Client: The target is the proteasome lid subunit RPN8/RPN11 from Sphingomonadales: MDIEVARQVVETIQREASLAYPHEACGMLLGEGSRIATALPTVNFHPNPEAHFEIDPQALIDAHRAARQGGPQVVGYYHSHPVGTAEPSQTDQAMASGDGRVWAILADGEIRFWQDNPSGFEALSHELVVD
The starting minibinder is: SIIEELIEKIRKTLSKVFSKKKTELIIDDIYQAIPMGPPYVILLLKDIAEDAKETIRKAGKEKGIDEKIVEESAKEIEELVDKLLEEVLREKSQ

A model of the two together, with the target as the first chain:
């Protein structure tokens, strides 16, 4: 078992992906260590949101400021693929910095979790938990 | 390494005004920012420096710390984070 994910995280990502379709939904994953407690939706800041995502820079600043004040940490990101699979696309792989953060990717109702390692994305197993 | 030396200097400066817990929250966030790509590491480190300056001044006033020490610490944090950012960007360009 690699990570724990609160059920509400999955529910939020699924709802946001449905609402954003045919655009990519995106946001941040908040929590601590190997536990993801909250999905924080953000505006997709990318000018071509049907095929790309970009986290709103101000939302990113705000989340990191909250973490420095004792709030939850930014442990990763999520986005949806309106077309394709719940796997990192070639674009996702090019954008990734190898920083060890978790990416949650939703496609066709399926959510999968990936760790952004320097050697590339590695699939993570997860357990849904009640929060 | 130069990055580790700069981070330790930042920790020492923060410790003059902040508790150990607050200091480590800031240091942890620096470590989280460093591996990010250049647009985001620039954004986050500059915000860390600006936020730290503001909170150093607020905390120093609340604790009655000498105003000269408070202003020296705030200036030092900005300078150290600027140097840290330069080193991080230098390493990423290699």
């Amino acid at each position: 078992m690699d990570i724990e994910v609160a059920r509400q995280v999955v529910e939020t990502i699924q709802r946001e992906a449905s609402l954003a379709y045919p655009h990519e939904a995106c946001g941040m994953l908040l929590g601590e260590g190997s536990r993801i407690a909250t999905a924080l939706p953000t505006v997709n800041f990318h000018p071509n949101p049907e095929a790309h995502f970009e986290i709103d820079p101000q939302a990113l600043i705000d989340a990191h400021r909250a973490a420095r004040q004792g709030g939850p940490q930014v442990v990763g990101y999520y986005h949806s693929h309106p077309v394709g699979t719940a796997e990192p696309s070639q674009t996702d792989q090019a954008m990734a910095s190898g920083d060890g953060r978790v990416w949650a990717i939703l496609a066709d109702g399926e959510i999968r979790f990936w760790q952004d390692n320097p050697s590339g994305f590695e699939a993570l197993s997860h357990e849904l938990v009640v929060d | 390494s130069i990055i580790e030396e700069l981070i330790e200097k930042i920790r020492k400066t923060l410790s003059k005004v902040f508790s150990k817990k607050k200091t480590e929250l800031i240091i942890d966030d620096i470590y989280q920012a460093i591996p990010m790509g250049p647009p985001y590491v620039i954004l986050l480190l500059k915000d860390i420096a600006e936020d730290a300056k503001e909170t150093i001044r607020k905390a120093g006033k609340e604790k009655g710390i000498d105003e000269k020490i408070v202003e020296e610490s705030a200036k030092e944090i900005e300078e150290l984070v600027d140097k840290l950012l330069e080193e991080v960007l230098r390493e990423k360009s290699q």

Consultant: Every structure and binding outcome here comes from computation rather than experiment.

Client: Binder Gln32 hydrogen-bonds to target Gln73 and, through its backbone, to Arg101. What does Gln32 to Leu do?

Consultant: It is expected to hurt badly. The mutant has no reliable binding arrangement, perhaps because leucine's side chain cannot hydrogen-bond to Gln73.

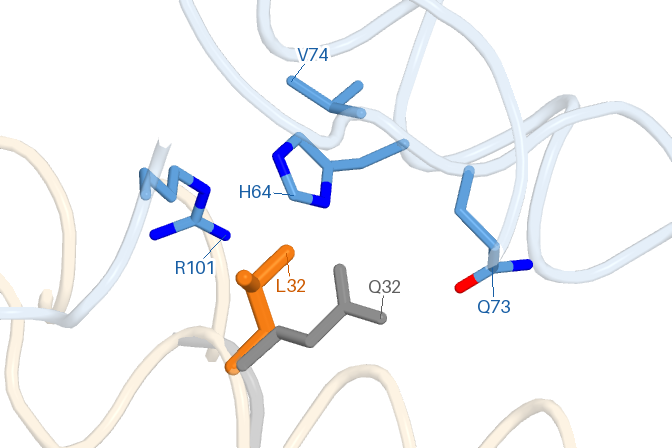
Gln32 to Leu laid onto the earlier pose, with the old side chain gray, the new one orange, and target His64, Gln73, Val74 and Arg101 blue. Only one of the repeated predictions is pictured each time, with dashes for its possible hydrogen bonds; only those that persist from model to model count as bonds in the text.

Client: And Asp29 to Asn? The aspartate hydrogen-bonds to target His64 and forms a salt bridge with Arg68.

Consultant: That mutant is less likely to bind, by the model. Asparagine hydrogen-bonds to Arg68 and the His64 backbone, but the salt bridge is gone, suggesting that the charge matters.

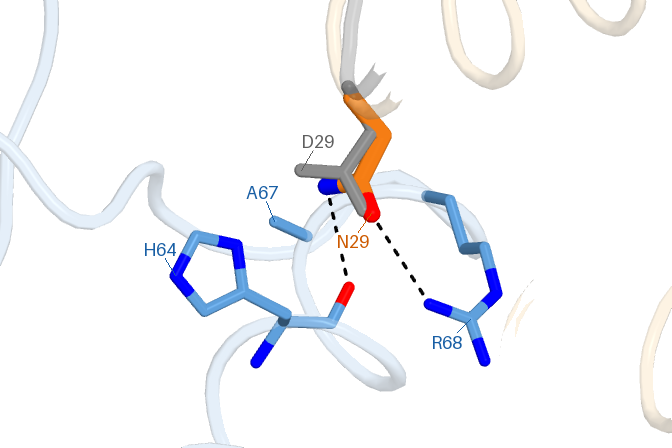
Asp29 to Asn, with target His64, Ala67 and Arg68.

Client: Binder Asp47 touches target Ile61 and pairs with Arg65 and Arg68. What about Asp47 to Arg?

Consultant: It is predicted to be strongly deleterious. No convincing complex emerges, probably because a positive charge now faces the arginines that the acid attracted.

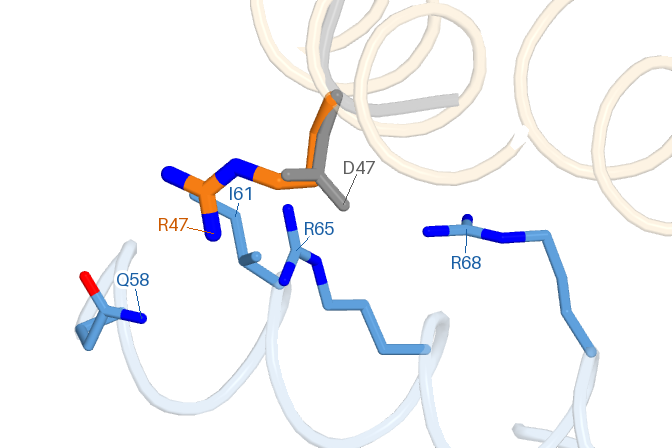
Asp47 to Arg laid onto the earlier pose, with target Ile61, Arg65 and Arg68.

Client: How does Asp47 to Asn fare against those same arginines?

Consultant: The model makes binding far less likely, and the binder's placement is uncertain. Asparagine keeps roughly the shape of aspartate, so the negative charge itself seems necessary.

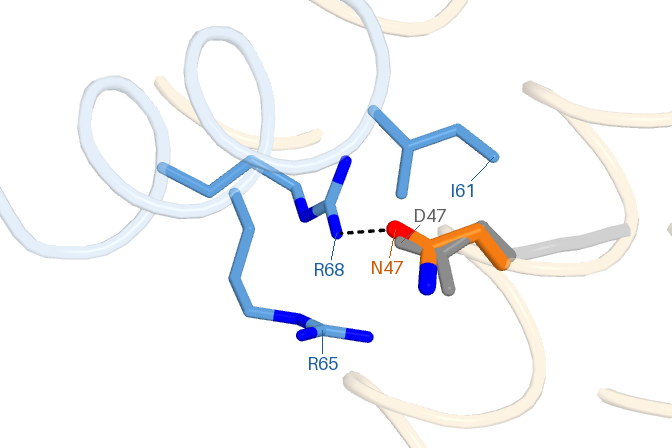
Asp47 to Asn, with target Ile61, Arg65 and Arg68.

Client: Binder Ile48 rests against target Arg68. What happens with Ile48 to Leu?

Consultant: This replacement is expected to help greatly, giving the best design so far. Leucine still meets Arg68, and binder Ile26 now joins it. Moving the side chain's branch point may let the helices fit better around that arginine.

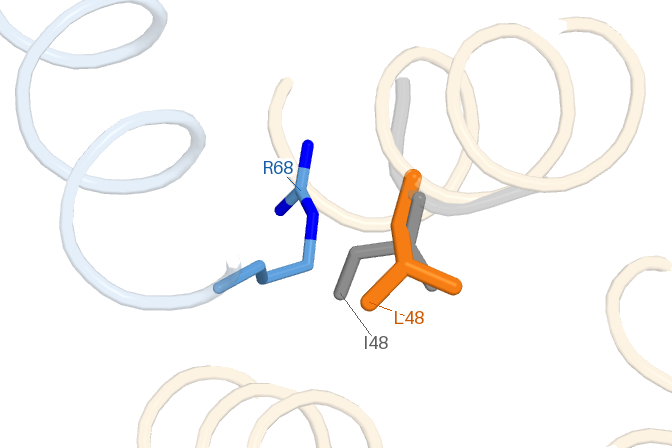
Ile48 to Leu, with target Arg68.

Client: With Leu48 carried forward, what about Leu25 to Ile? Leu25 lies against target Arg68 and Gly70.

Consultant: By the model, that mutant is much less likely to bind. Isoleucine keeps Arg68 but loses Gly70, and binder Met36 leaves target Arg101. Branching nearer the backbone may limit its reach.

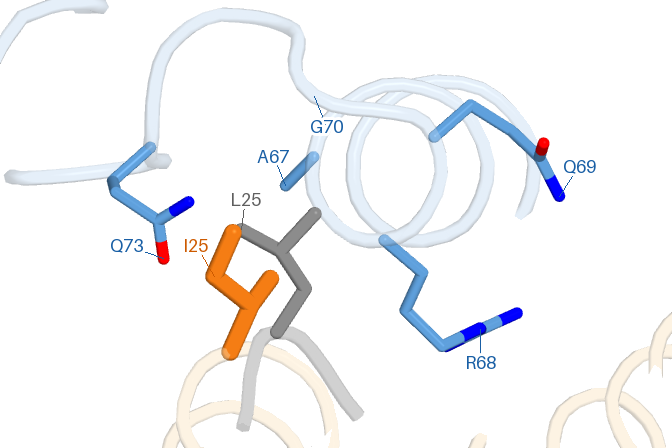
Leu25 to Ile, with target Arg68, Gly70 and their neighbors.

Client: Binder Lys22 hydrogen-bonds to the backbone of target Arg68. How about Lys22 to Leu?

Consultant: The prediction is strongly deleterious, with no dependable pose. A likely cause is losing the amino group that donates that bond.

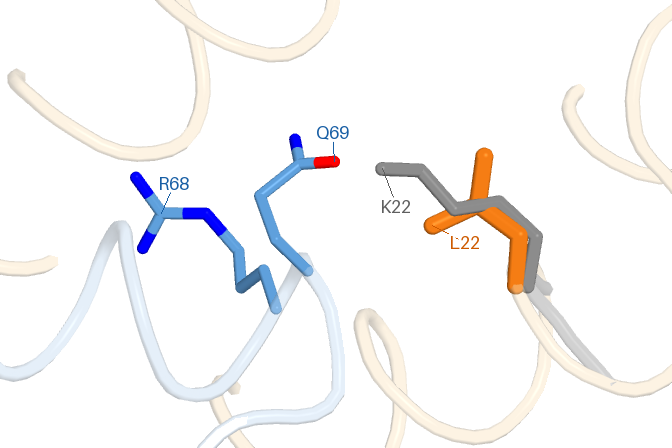
Lys22 to Leu laid onto the earlier pose, with target Arg68 and Gln69.

Client: What of Ile26 to Asp, where the isoleucine touches target Arg68?

Consultant: It is expected to hurt severely, and the model cannot place the binder with confidence. An acid can attract arginine, but this position apparently needs nonpolar packing.

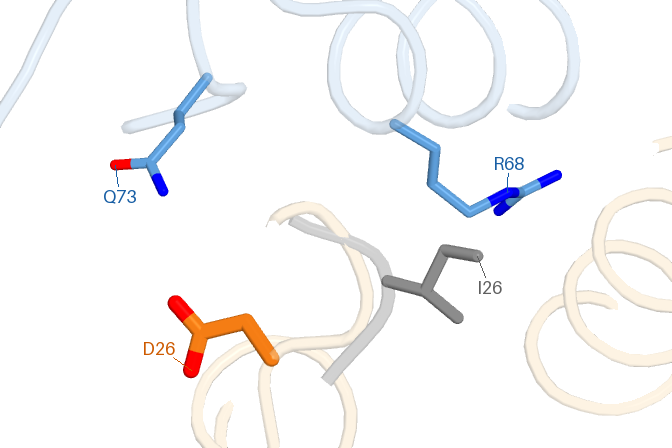
Ile26 to Asp laid onto the earlier pose, with target Arg68 and Gln73.

Client: Binder Asp28 only grazes target Gln73. What does Asp28 to Lys do?

Consultant: It is predicted to be beneficial and joins Leu48 in the best design so far. Lysine lies against Gln73 and forms a salt bridge with target Glu32, although binder Leu25 loses target Gly70. Offering that acid an opposite charge plausibly explains the gain.

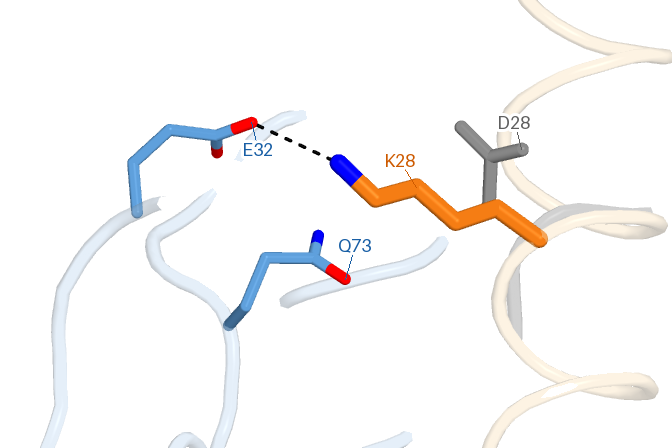
Asp28 to Lys, with target Glu32 and Gln73.

Client: And Asp51 to Phe? The aspartate contacts target Arg65 and forms a salt bridge with Arg68.

Consultant: Binding becomes far less likely, by the model, and no trustworthy complex forms. A bulky, uncharged ring probably suits these arginines much less than an acid does.

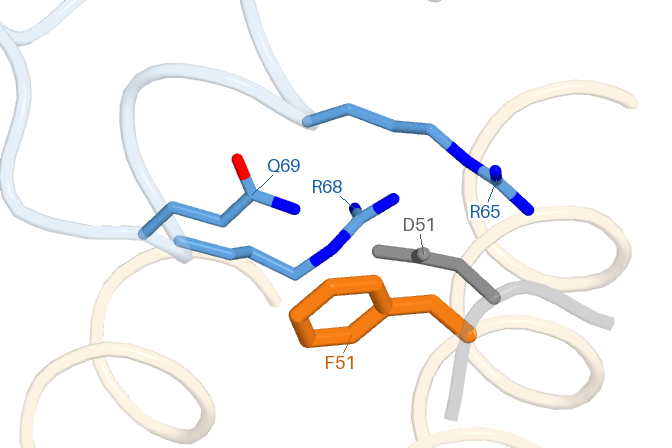
Asp51 to Phe, with target Arg65, Arg68 and Gln69.

Client: Returning to the lysine that bonds to target Arg68's backbone, what about Lys22 to Ile?

Consultant: That is expected to hurt a great deal. Isoleucine makes no lasting target contact, binder Leu25 and Ile26 leave Arg68, and binder Gln32 loses its bond to target Gln73. Together with the leucine mutant, this suggests that Lys22 anchors its helix.

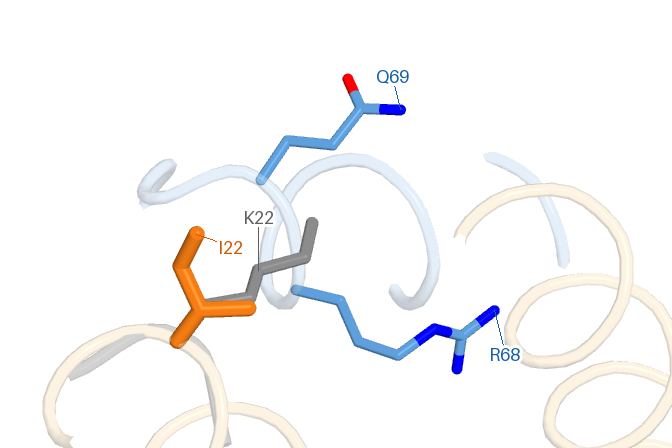
Lys22 to Ile, with target Arg68 and Gln69.

Client: Binder Leu44 sits against target Leu60, Ile61 and His64. How does Leu44 to Ala fare?

Consultant: It is predicted to be highly deleterious. Alanine reaches only Ile61, and the binder shifts, taking its Lys28 away from target Glu32 and near the like-charged Arg101. Leucine's bulk seems to keep the binder seated.

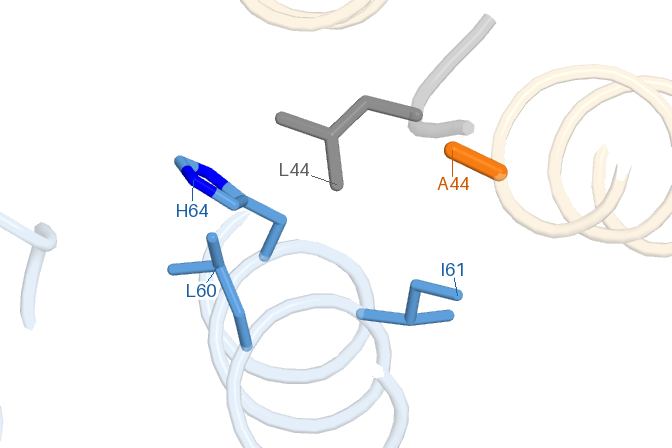
Leu44 to Ala, with target Leu60, Ile61 and His64.

Client: What about Tyr40 to Phe, where the tyrosine leans on target Leu60?

Consultant: The replacement is predicted to be neutral, so Tyr40 stays. Phenylalanine makes the same contact, suggesting that the hydroxyl adds little.

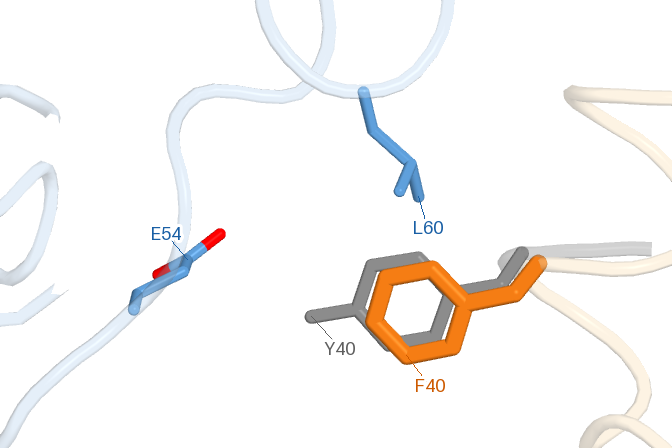
Tyr40 to Phe, with target Glu54 and Leu60.

Client: Gly37, in a binder loop, just brushes target Ser97. What happens with Gly37 to Lys?

Consultant: This mutant is more likely to bind, by the model, and becomes the best design so far. Lysine lies along target Ala96 and Ser97 and hydrogen-bonds to the Ala96 backbone, while its own backbone bonds to Ser97. These contacts appear to outweigh binder Met36 leaving target Arg101.

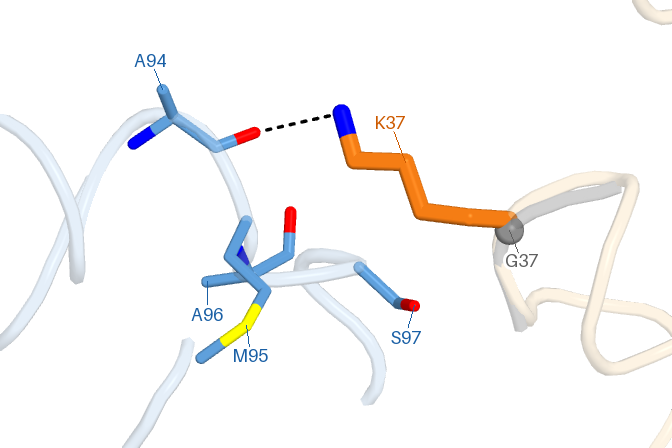
Gly37 to Lys, with target Ala94, Met95, Ala96 and Ser97.

Client: In the same binder loop, Pro35 touches target Asp99. And Pro35 to Lys?

Consultant: It is expected to make little difference and is not kept. Lysine touches Asp99, and binder Lys37 gains target Met95. No salt bridge appears, which may be why the added charge brings no benefit.

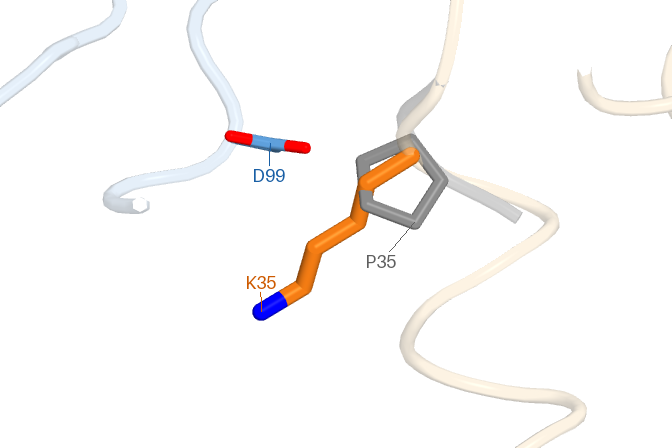
Pro35 to Lys, with target Asp99.

Client: Binder Asp47 still touches target Ile61 and pairs with Arg65 and Arg68. What does Asp47 to Trp do?

Consultant: It is predicted to be severely deleterious, leaving the pose unresolved. Arginine, asparagine and tryptophan differ widely, so the missing negative charge is the simplest shared explanation.

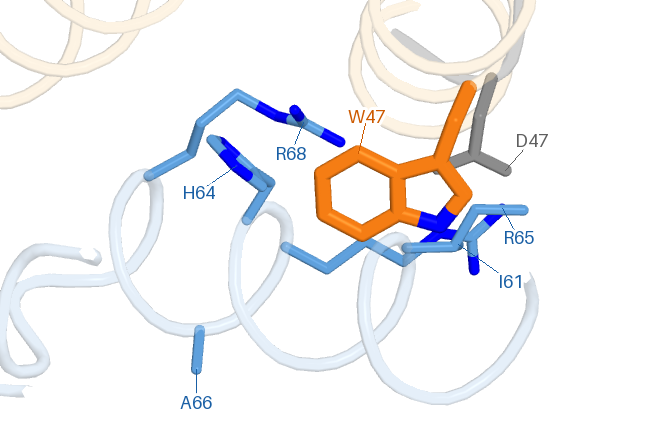
Asp47 to Trp laid onto the earlier pose, with target Ile61, Arg65 and Arg68.

Client: How about Leu44 to Phe? The leucine now contacts target Leu60 and His64.

Consultant: That is expected to hurt considerably. Phenylalanine keeps only His64. Binder Tyr40 gains target Glu54 and Pro57, but binder Leu25 loses target Arg68, and binder Lys28 and Gln32 lose target Gln73. Given the alanine mutant, this site seems to need leucine's size and shape.

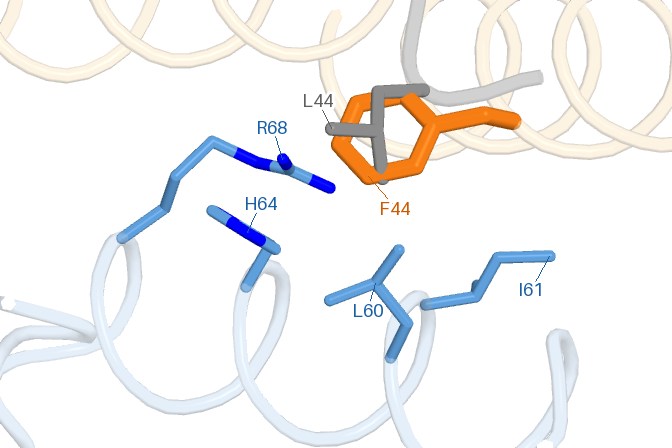
Leu44 to Phe, with target Leu60, Ile61, His64 and Arg68.

Client: Which design ranks highest overall?

Consultant: The one combining Ile48 to Leu, Asp28 to Lys and Gly37 to Lys. By the model, it is far more likely to bind than the start, and its interface is confidently predicted. Its sequence is: SIIEELIEKIRKTLSKVFSKKKTELIIKDIYQAIPMKPPYVILLLKDLAEDAKETIRKAGKEKGIDEKIVEESAKEIEELVDKLLEEVLREKSQ

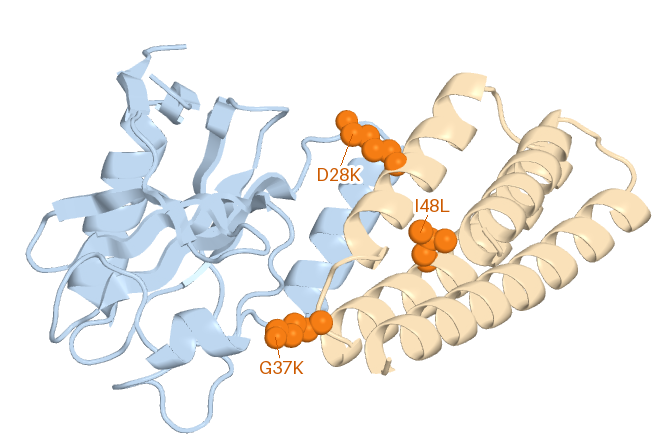
The final complex, with the target pale blue, the binder pale orange and side chains that differ from the start as orange spheres.

Client: What does this target want from a binder?

Consultant: The predictions favor surrounding target Arg68 with both charge and packing. Binder Asp29, Asp47 and Asp51 form salt bridges to it, with Asp47 also pairing with target Arg65. Binder Leu25, Ile26 and Leu48 supply nonpolar contact, and Lys22 bonds to its backbone. Shape matters, as leucine is favored over isoleucine at both 25 and 48.

Elsewhere, they favor binder Leu44 against target Leu60 and His64, and binder Gln32 bonded to target Gln73. Lysine suits binder position 37, beside target Ala96 and Ser97, and position 28, although its salt bridge to target Glu32 is not evident in the final complex. Binder position 40 accepts tyrosine or phenylalanine, and 35 proline or lysine.

The predictions argue against removing the binder's acids at 29, 47 or 51, adding one at 26, making 22 or 32 nonpolar, or shrinking or enlarging Leu44.